Student: The target is a C_GCAxxG_C_C family protein from unclassified Chloroflexota.

Target sequence: MAKVYDIKRLKDLNEEEKGQLLKDAYDLGFKYEHDYHGCSQSAFGALQELFGISNDIAFKAACGLAGGLGGSSLLTCGALSGSCMFLSMLYGRERDKIEDPEGYRFVAYNACNKVLEKYLQEWGTAECREIQKIKFGGKWFKINDPEQFKEFVSLGGNTIFGPDVVGKAVRWCAEVILERESKN

Starting nanobody, numbered sequentially along the chain: QVQLQESGGGLVQAGGSLRLSCAASGTILEDNKNGWYRQAPGKERELVASIVIFGITKYADSVKGRFTISRDNAKNTVYLQMNSLKPEDTAVYYCAVKVLGPRLVRENPTYWGQGTQVTVSS

Structure prediction before any mutation:
Amino acid sequence: MAKVYDIKRLKDLNEEEKGQLLKDAYDLGFKYEHDYHGCSQSAFGALQELFGISNDIAFKAACGLAGGLGGSSLLTCGALSGSCMFLSMLYGRERDKIEDPEGYRFVAYNACNKVLEKYLQEWGTAECREIQKIKFGGKWFKINDPEQFKEFVSLGGNTIFGPDVVGKAVRWCAEVILERESKN
Amino acid sequence: QVQLQESGGGLVQAGGSLRLSCAASGTILEDNKNGWYRQAPGKERELVASIVIFGITKYADSVKGRFTISRDNAKNTVYLQMNSLKPEDTAVYYCAVKVLGPRLVRENPTYWGQGTQVTVSS
């Protein structure tokens, strides 16, 4: 059974417990992508399980962001997009206070930028195809093209590459939440 | 425990300047909405200036062009530079921070300093 971490109690964790949270975050992200695929929903769903936060409409809304947008591999890594949707659910602007006088949307922007910084430190990019090039010796694949997808899978795309990317993204997202909530 | 420590108030002649400081502990000012408020005798507390993430500022009309809010993130301190002071600026000035946490799991309180008196003489 996976441990659930209550965001209200993150400030109470010692350093060992924080380390375990981050390991659990990576493992859940890895498992979700390995077992279910669709990196944006894998990241979002793993974060939902890690922190015990239910929202089926938001989970569904993450769907089309997978595979560098719709499986094209051309744009933002779906694990980043899904993680950013989770951060936005926690910190973002409410529809019924859309003028946002407190600046909640900037909290969400800043949190998302911190995950992006981890992508840049790790791979120099957040584009799906560019990360693929790093992992596959210069090659990249359209996930939504059946013949290219077969080659992607044959090289470990579904079993190693995708799961590792999602695991890292979920861990980095959890780091951002942990850091902010521990200090505030 | 969030604590805000204000300093820099006092007595000044009209046309003069003062710089208020507010040092924070227990929260990170850069993560949140920071503000200076004032309350003159017989009046309600009013927002003077605020600063949010990315350094975006907002000012009351009565102080635009004369007051500047700023933040030193390394020192976790917010400032209010008050120039061209007028007797109408006489008030107790309060530092405030609204912690912008995840509303799904908790309320987001506003924390206040104790206030510092600013008196502008003719």

Tutor: Every structure and every change in binding here comes from a computed prediction, not a measurement.

Student: With G to Q at position 26, K to L at position 33 and R to M at position 103, is the binder predicted to retain less affinity?

Tutor: Yes, far less. In the starting design, our template, G26 grazes target K183 and N184, K33 touches target P101 and E102, and R103 forms a salt bridge with target E94. The variant cannot be placed reliably, and no single mutation can be blamed.

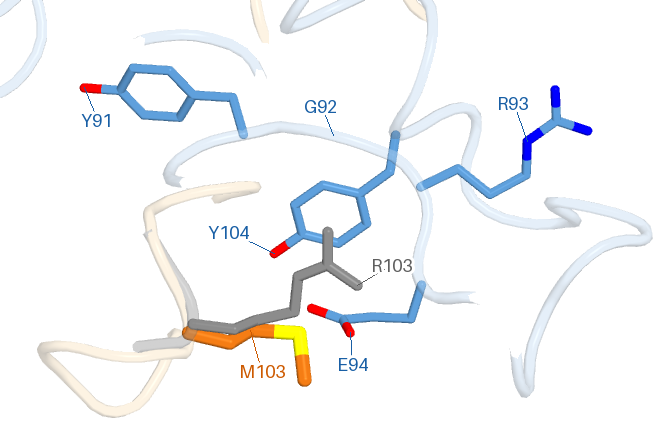
R to M at position 103 near target G92, E94 and Y104, with the old side chain gray, the new one orange and the target blue. In every panel, a dashed line is a polar contact in that particular model; the text follows the consensus of the predictions, so the two can differ.

Student: Would I to F at position 53 be expected to bind less well?

Tutor: Yes, much less well. In CDR2, the binder's I53 rests against target F106, V107 and N110. Phenylalanine keeps only N110, which the binder's F54 loses. A rigid ring probably fits poorly where a smaller aliphatic group sits.

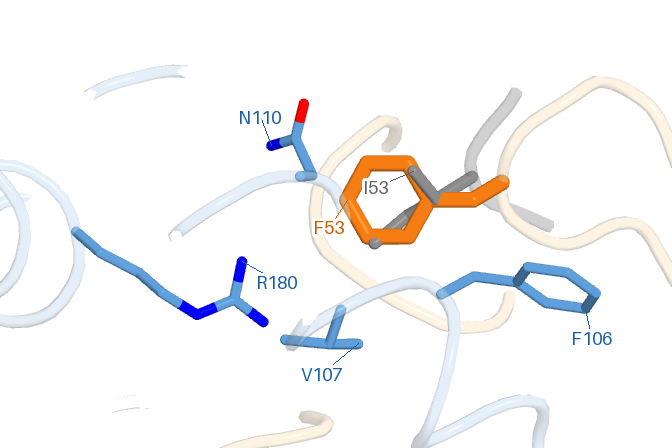
I to F at position 53, with target F106, V107 and N110.

Student: Does R to V at position 103 make a better or worse predicted binder?

Tutor: Neither; it stays comparable. This CDR3 residue gives up its salt bridge to target E94 and hydrogen bond to the G92 backbone, but still touches target Y104. The binder's K33 gains a salt bridge to target E102, which may compensate.

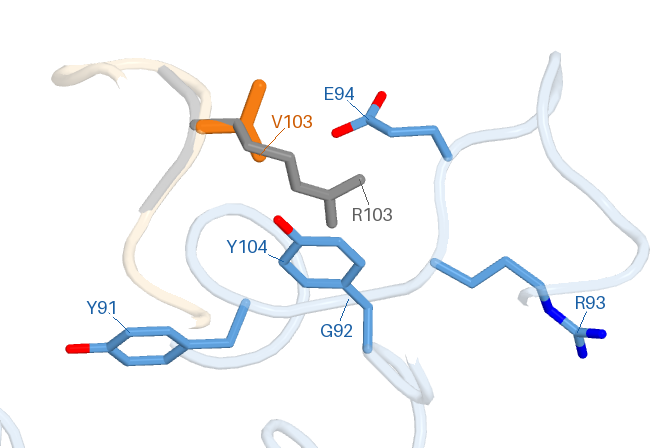
R to V at position 103, with target G92, E94 and Y104.

Student: Would F to Y at position 54 strengthen the modelled grip?

Tutor: No, it stays roughly where it was. The ring still lies against target F106, Y109 and N110, and its new hydroxyl allows hydrogen bonds to N113 and the N110 backbone. But binder V52 loses target F106 and binder I53 loses V107, perhaps cancelling the gain.

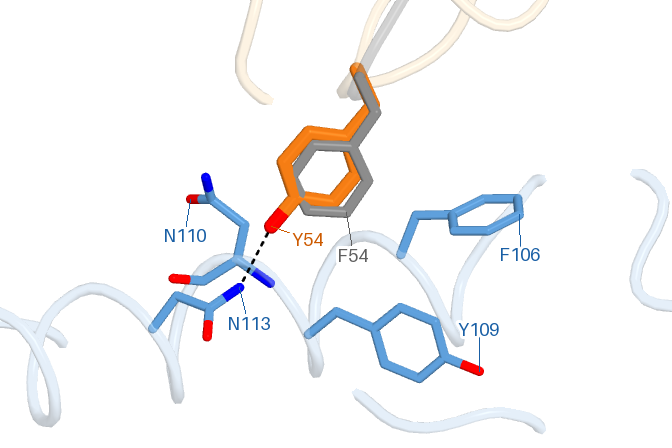
F to Y at position 54, with target F106, Y109, N110 and N113.

Student: Is less affinity predicted for K to Y at position 33, F to Y at position 54 and N to Y at position 108 together?

Tutor: No, it is predicted to hold more, and this becomes the template. Binder Y33 stays against target E102 but loses lysine's hydrogen bond to P101. Y54 adds a bond to the target's N110 backbone, while Y108 trades a bond to target Y104 for a faint touch on E181. These contacts don't explain the gain. Y54 alone made little difference, so the credit stays with the set.

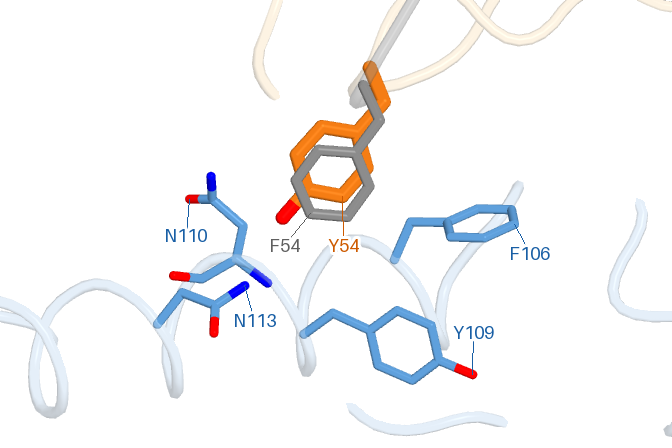
F to Y at position 54, with target F106, Y109, N110 and N113.

Student: Would P to R at position 102 bind less well in the model?

Tutor: Yes, far less well. In CDR3, P102 nestles against target L90, Y91 and E181. Arginine leaves these for target E94 and Y104, and the binder's R103 loses its hold on target G92 and Y104. Proline's compact ring probably both fits this spot and shapes the loop.

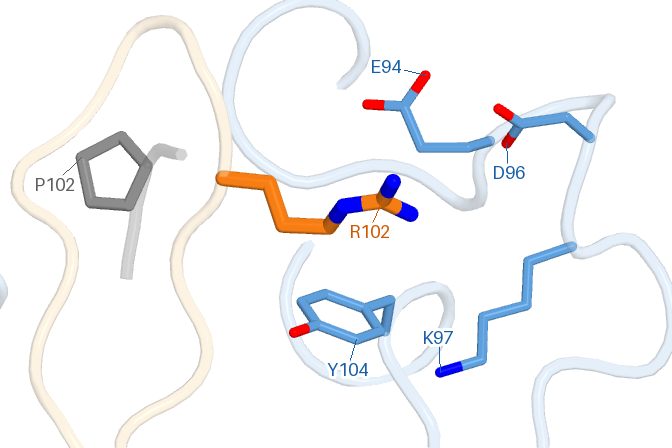
P to R at position 102, with the old binder laid onto the new pose, near target E94, K97 and Y104.

Student: Is L to Y at position 104 predicted to give a better or worse binder?

Tutor: A worse one. The binder's L104 touches target M89. Tyrosine keeps that, reaches the target's I53 and bonds to its S54 backbone. The contacts don't account for the decline, a reminder that extra ones need not help.

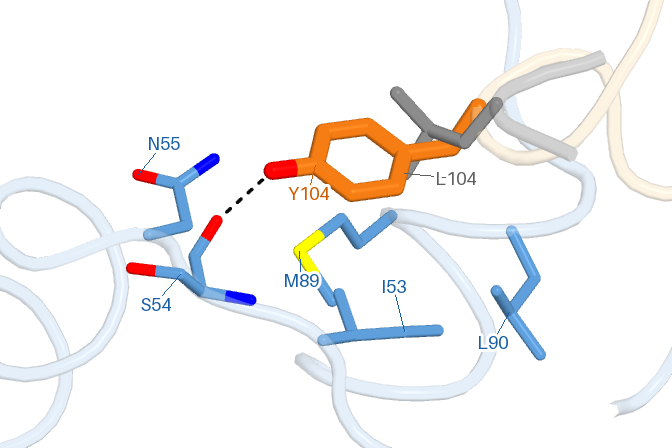
L to Y at binder position 104, with target I53, S54 and M89.

Student: Should we expect Y to F at position 33 to tighten the grip?

Tutor: No, predicted binding hardly moves. Either ring leans on target E102 from CDR1, so the hydroxyl seems dispensable. The template keeps tyrosine.

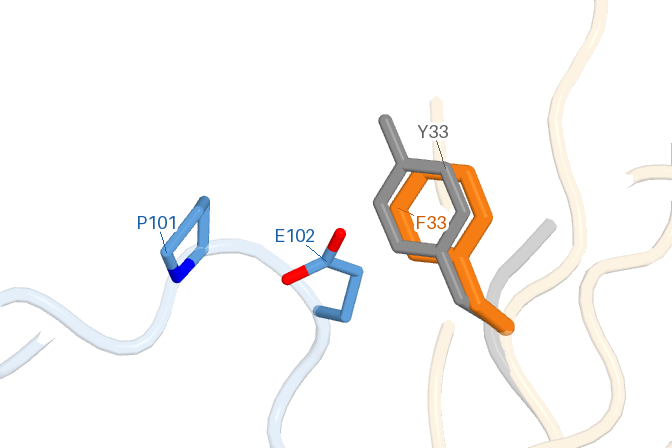
Y to F at position 33, with target P101 and E102.

Student: Do D to L at position 31, P to M at position 102 and R to Y at position 103 leave less predicted affinity?

Tutor: Yes, far less. In the template, D31 pairs with target K183, P102 sits against target L90 and Y91, and R103 pairs with target E94. Both charges and the proline ring go at once. No dependable pose emerges, and their effects can't be separated.

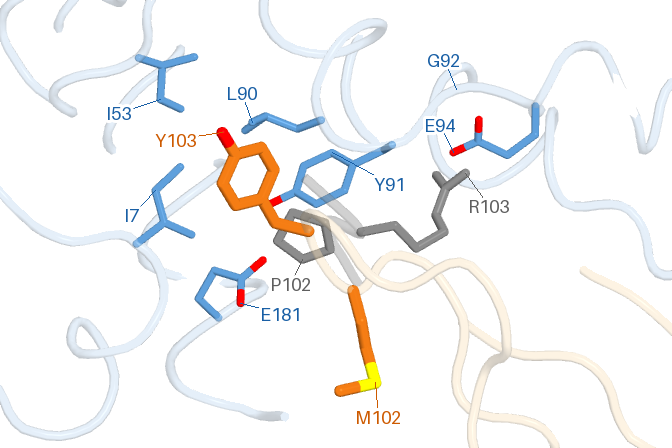
R to Y at position 103 and P to M at position 102, with target L90, Y91, E94 and E181.

Student: Would G to D at position 55, K to I at position 58 and P to Y at position 102 be expected to bind less well?

Tutor: Yes, much less well, with no trustworthy placement. Binder G55 has no lasting target contact and K58 only brushes target P101. That makes the closely seated P102 a suspect, though this round doesn't isolate it.

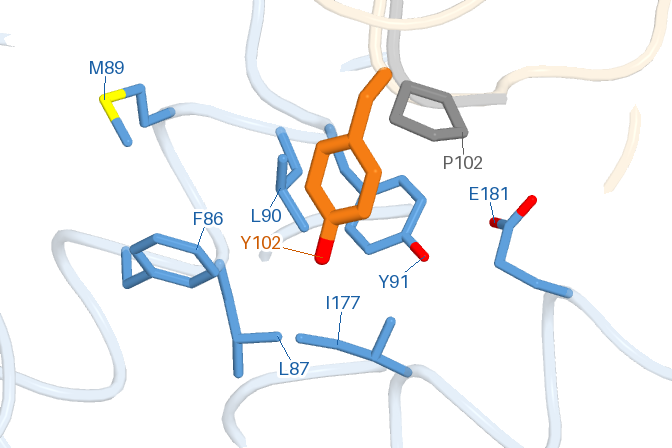
P to Y at position 102, with the variant laid onto the earlier design's pose, near target L90, Y91 and E181.

Student: Is the prediction better or worse for P to L at position 109?

Tutor: Far worse. Neither side chain makes steady contact with the target, yet binder L100 loses target E102 and R103 loses its bond to target G92. I infer that proline helps hold CDR3 in shape from outside the interface.

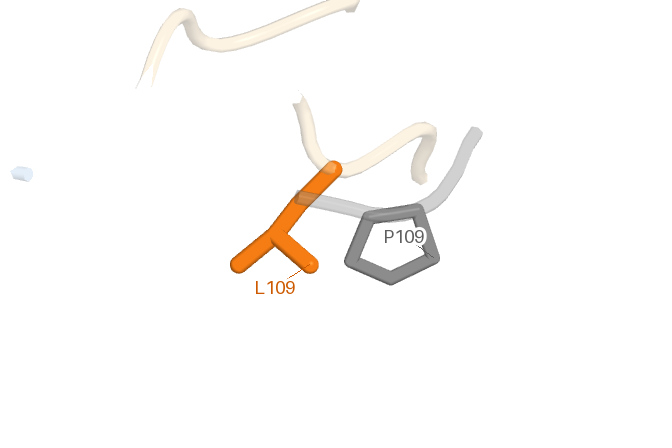
P to L at position 109, with no target residue close enough to be drawn.

Student: Would G to I at position 101 strengthen the computed grip?

Tutor: No, it weakens sharply, and the complex has no convincing pose. Binder G101 just skims target L90, Y91 and Y104. A branched side chain may lack room there, or prevent a backbone bend that glycine allows.

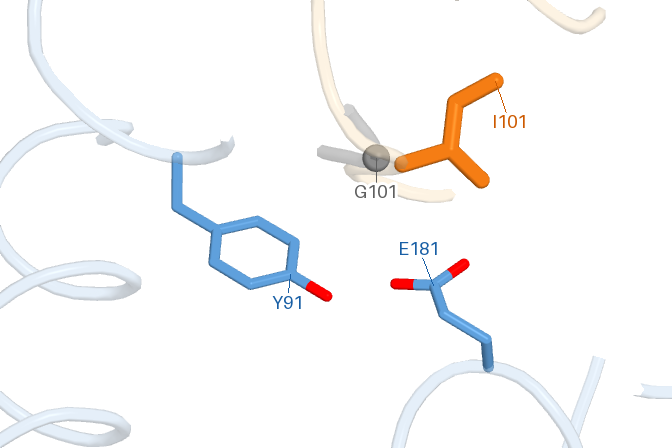
G to I at position 101, with target Y91 and E181.

Student: Does L to Y at position 100 retain less affinity in the model?

Tutor: Yes, less. Binder L100 lies against target E102, Y104 and V107, with its backbone bonded to R180. Tyrosine keeps most of this, swapping the E102 packing for a backbone hydrogen bond, but binder D31 loses its bond to target R180. The larger ring may nudge CDR1 out of place.

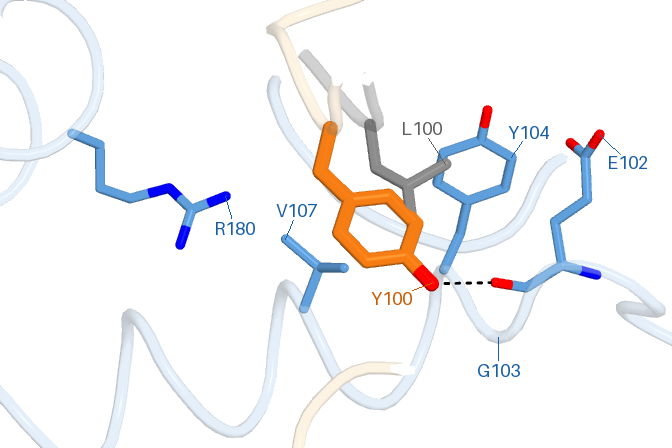
L to Y at position 100, with target E102, Y104, V107 and R180.

Student: Would R to L at position 103 be predicted to bind less well?

Tutor: Yes, far less well. Leucine touches target E94 and Y104, but cannot replace arginine's salt bridge to E94 or its hydrogen bonds to the L90, Y91 and G92 backbone.

Student: Yet valine was tolerated there.

Tutor: In the starting design, where binder K33 picked up a salt bridge. With Y33, this template may lean more on arginine, though valine and leucine also differ in shape.

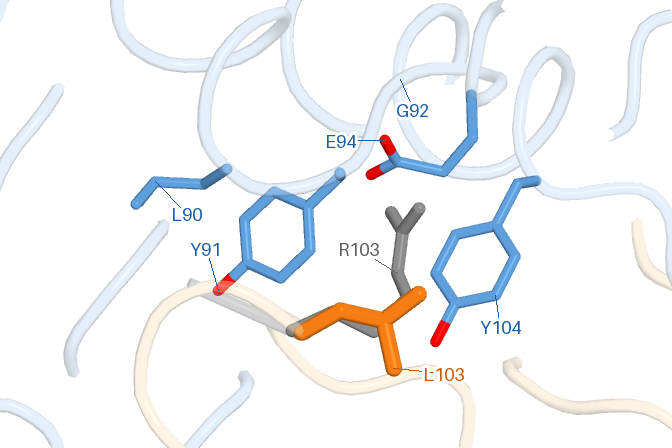
R to L at position 103, with target L90, Y91, G92, E94 and Y104.

Student: Does D to E at position 31 make a better or worse binder in the model?

Tutor: Neither; it is comparable, so aspartate stays. Binder D31 has a salt bridge to target K183 and a backbone bond to R180. The longer glutamate pairs with target K114, R180 and K183. Such bridges may add little if water competes for them.

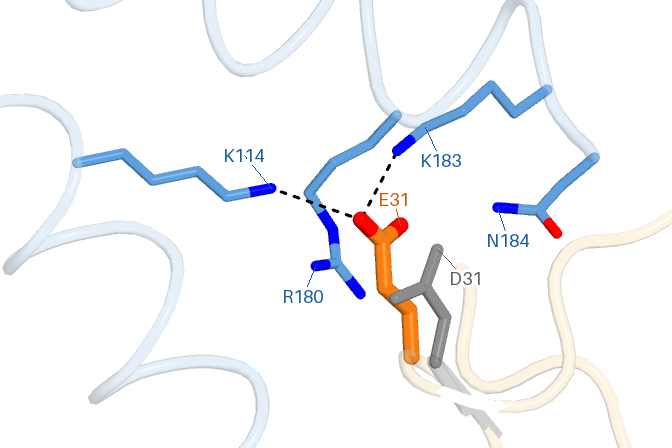
D to E at position 31, with target K114, R180 and K183.

Student: Would D to E at position 31, N to M at position 32 and Y to N at position 54 strengthen the predicted grip?

Tutor: No, they weaken it greatly. Binder E31 pairs with target K183, but M32 loses asparagine's hydrogen bond to target N184, as does the binder's T27. N54 keeps target F106 but lets go of N110. Glutamate alone was tolerated, so suspicion falls on the other two, separately or together.

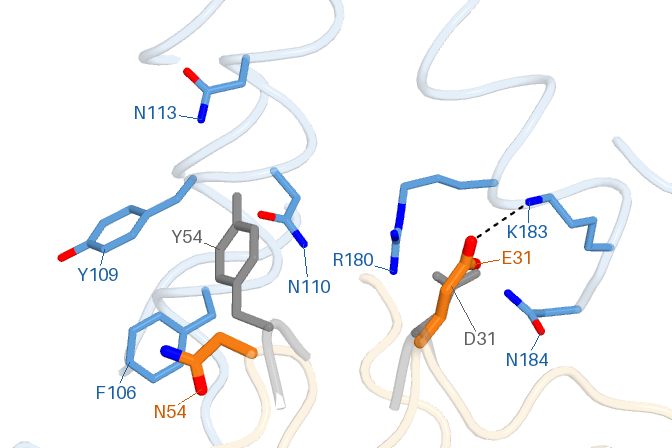
Y to N at position 54 and D to E at position 31, with target F106, N110, R180 and K183.

Student: Is I to L at position 53 expected to retain less affinity?

Tutor: No, more, and it becomes the template. In the outgoing template, binder I53 touches target F106 and N110. Leucine adds V107, and binder V52 regains target F106. Branching farther from the backbone seems to suit this greasy patch, without phenylalanine's bulk.

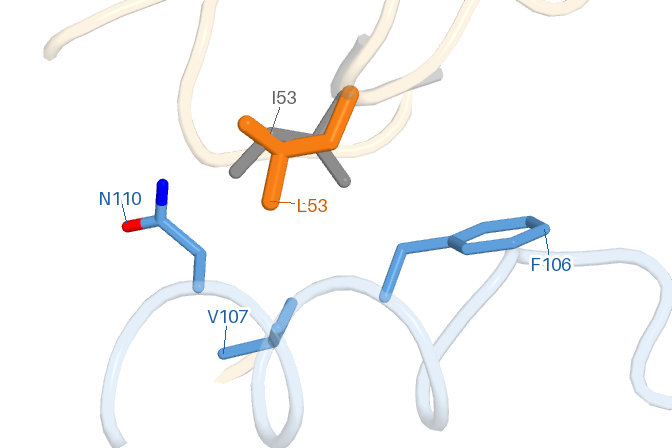
I to L at position 53, with target F106, V107 and N110.

Student: Would P to Y at position 102, on its own, bind less well in the model?

Tutor: Yes, far less well. Proline sits against target L90, Y91 and E181, whereas the tyrosine variant finds no reliable pose. As with arginine, a large side chain and a freer backbone probably unseat the loop.

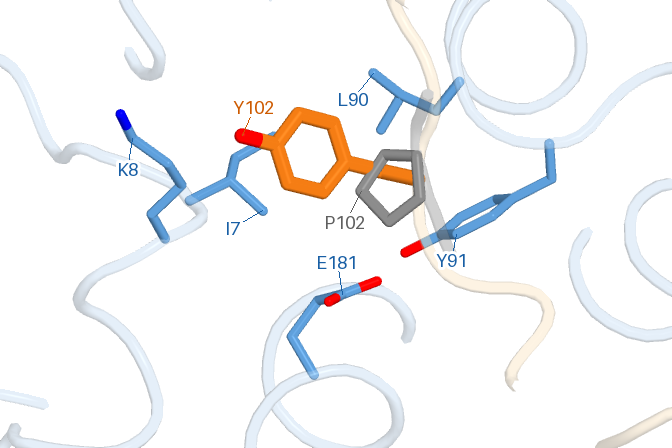
P to Y at position 102, with target L90, Y91 and E181.

Student: Which design comes out best overall?

Tutor: The one carrying Y33, L53, Y54 and Y108. It is predicted to bind better than the start, with moderate confidence in its interface.

Final sequence: QVQLQESGGGLVQAGGSLRLSCAASGTILEDNYNGWYRQAPGKERELVASIVLYGITKYADSVKGRFTISRDNAKNTVYLQMNSLKPEDTAVYYCAVKVLGPRLVREYPTYWGQGTQVTVSS

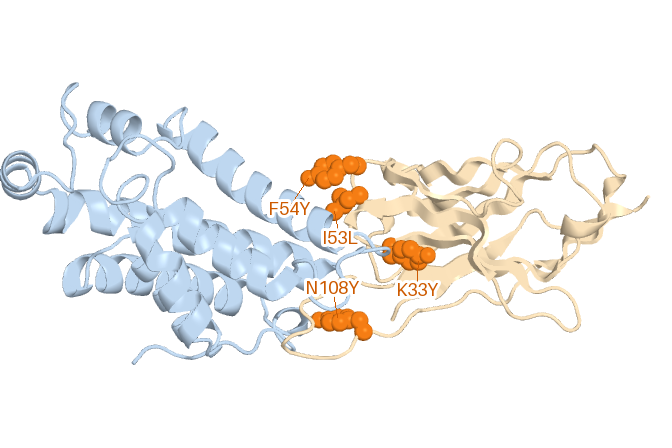
The final complex, with the target pale blue, the binder pale orange and side chains that differ from the start as orange spheres.

Student: So what does this target want from a binder?

Tutor: The predictions favor a hydrophobic CDR2 against the target helix bearing F106, V107 and N110: leucine at binder position 53 and an aromatic ring at 54, flanked by V52 and I56. In CDR3 they favor L100, G101, P102 and L104, compact residues around target M89, L90, Y91 and Y104, with P109 apparently supporting the loop. R103 suits target E94 and the nearby backbone, at least in the later design.

In CDR1, the favored designs keep polar T27 and N32 by target N184, either acidic residue at 31 near target R180 and K183, and either tyrosine or phenylalanine at 33 against target E102. The predictions argue against aromatic rings at binder positions 53, 100 and 104, leucine at 103, and replacing G101, P102 or P109 with larger residues. Fit and loop shape appear to matter more than added contacts.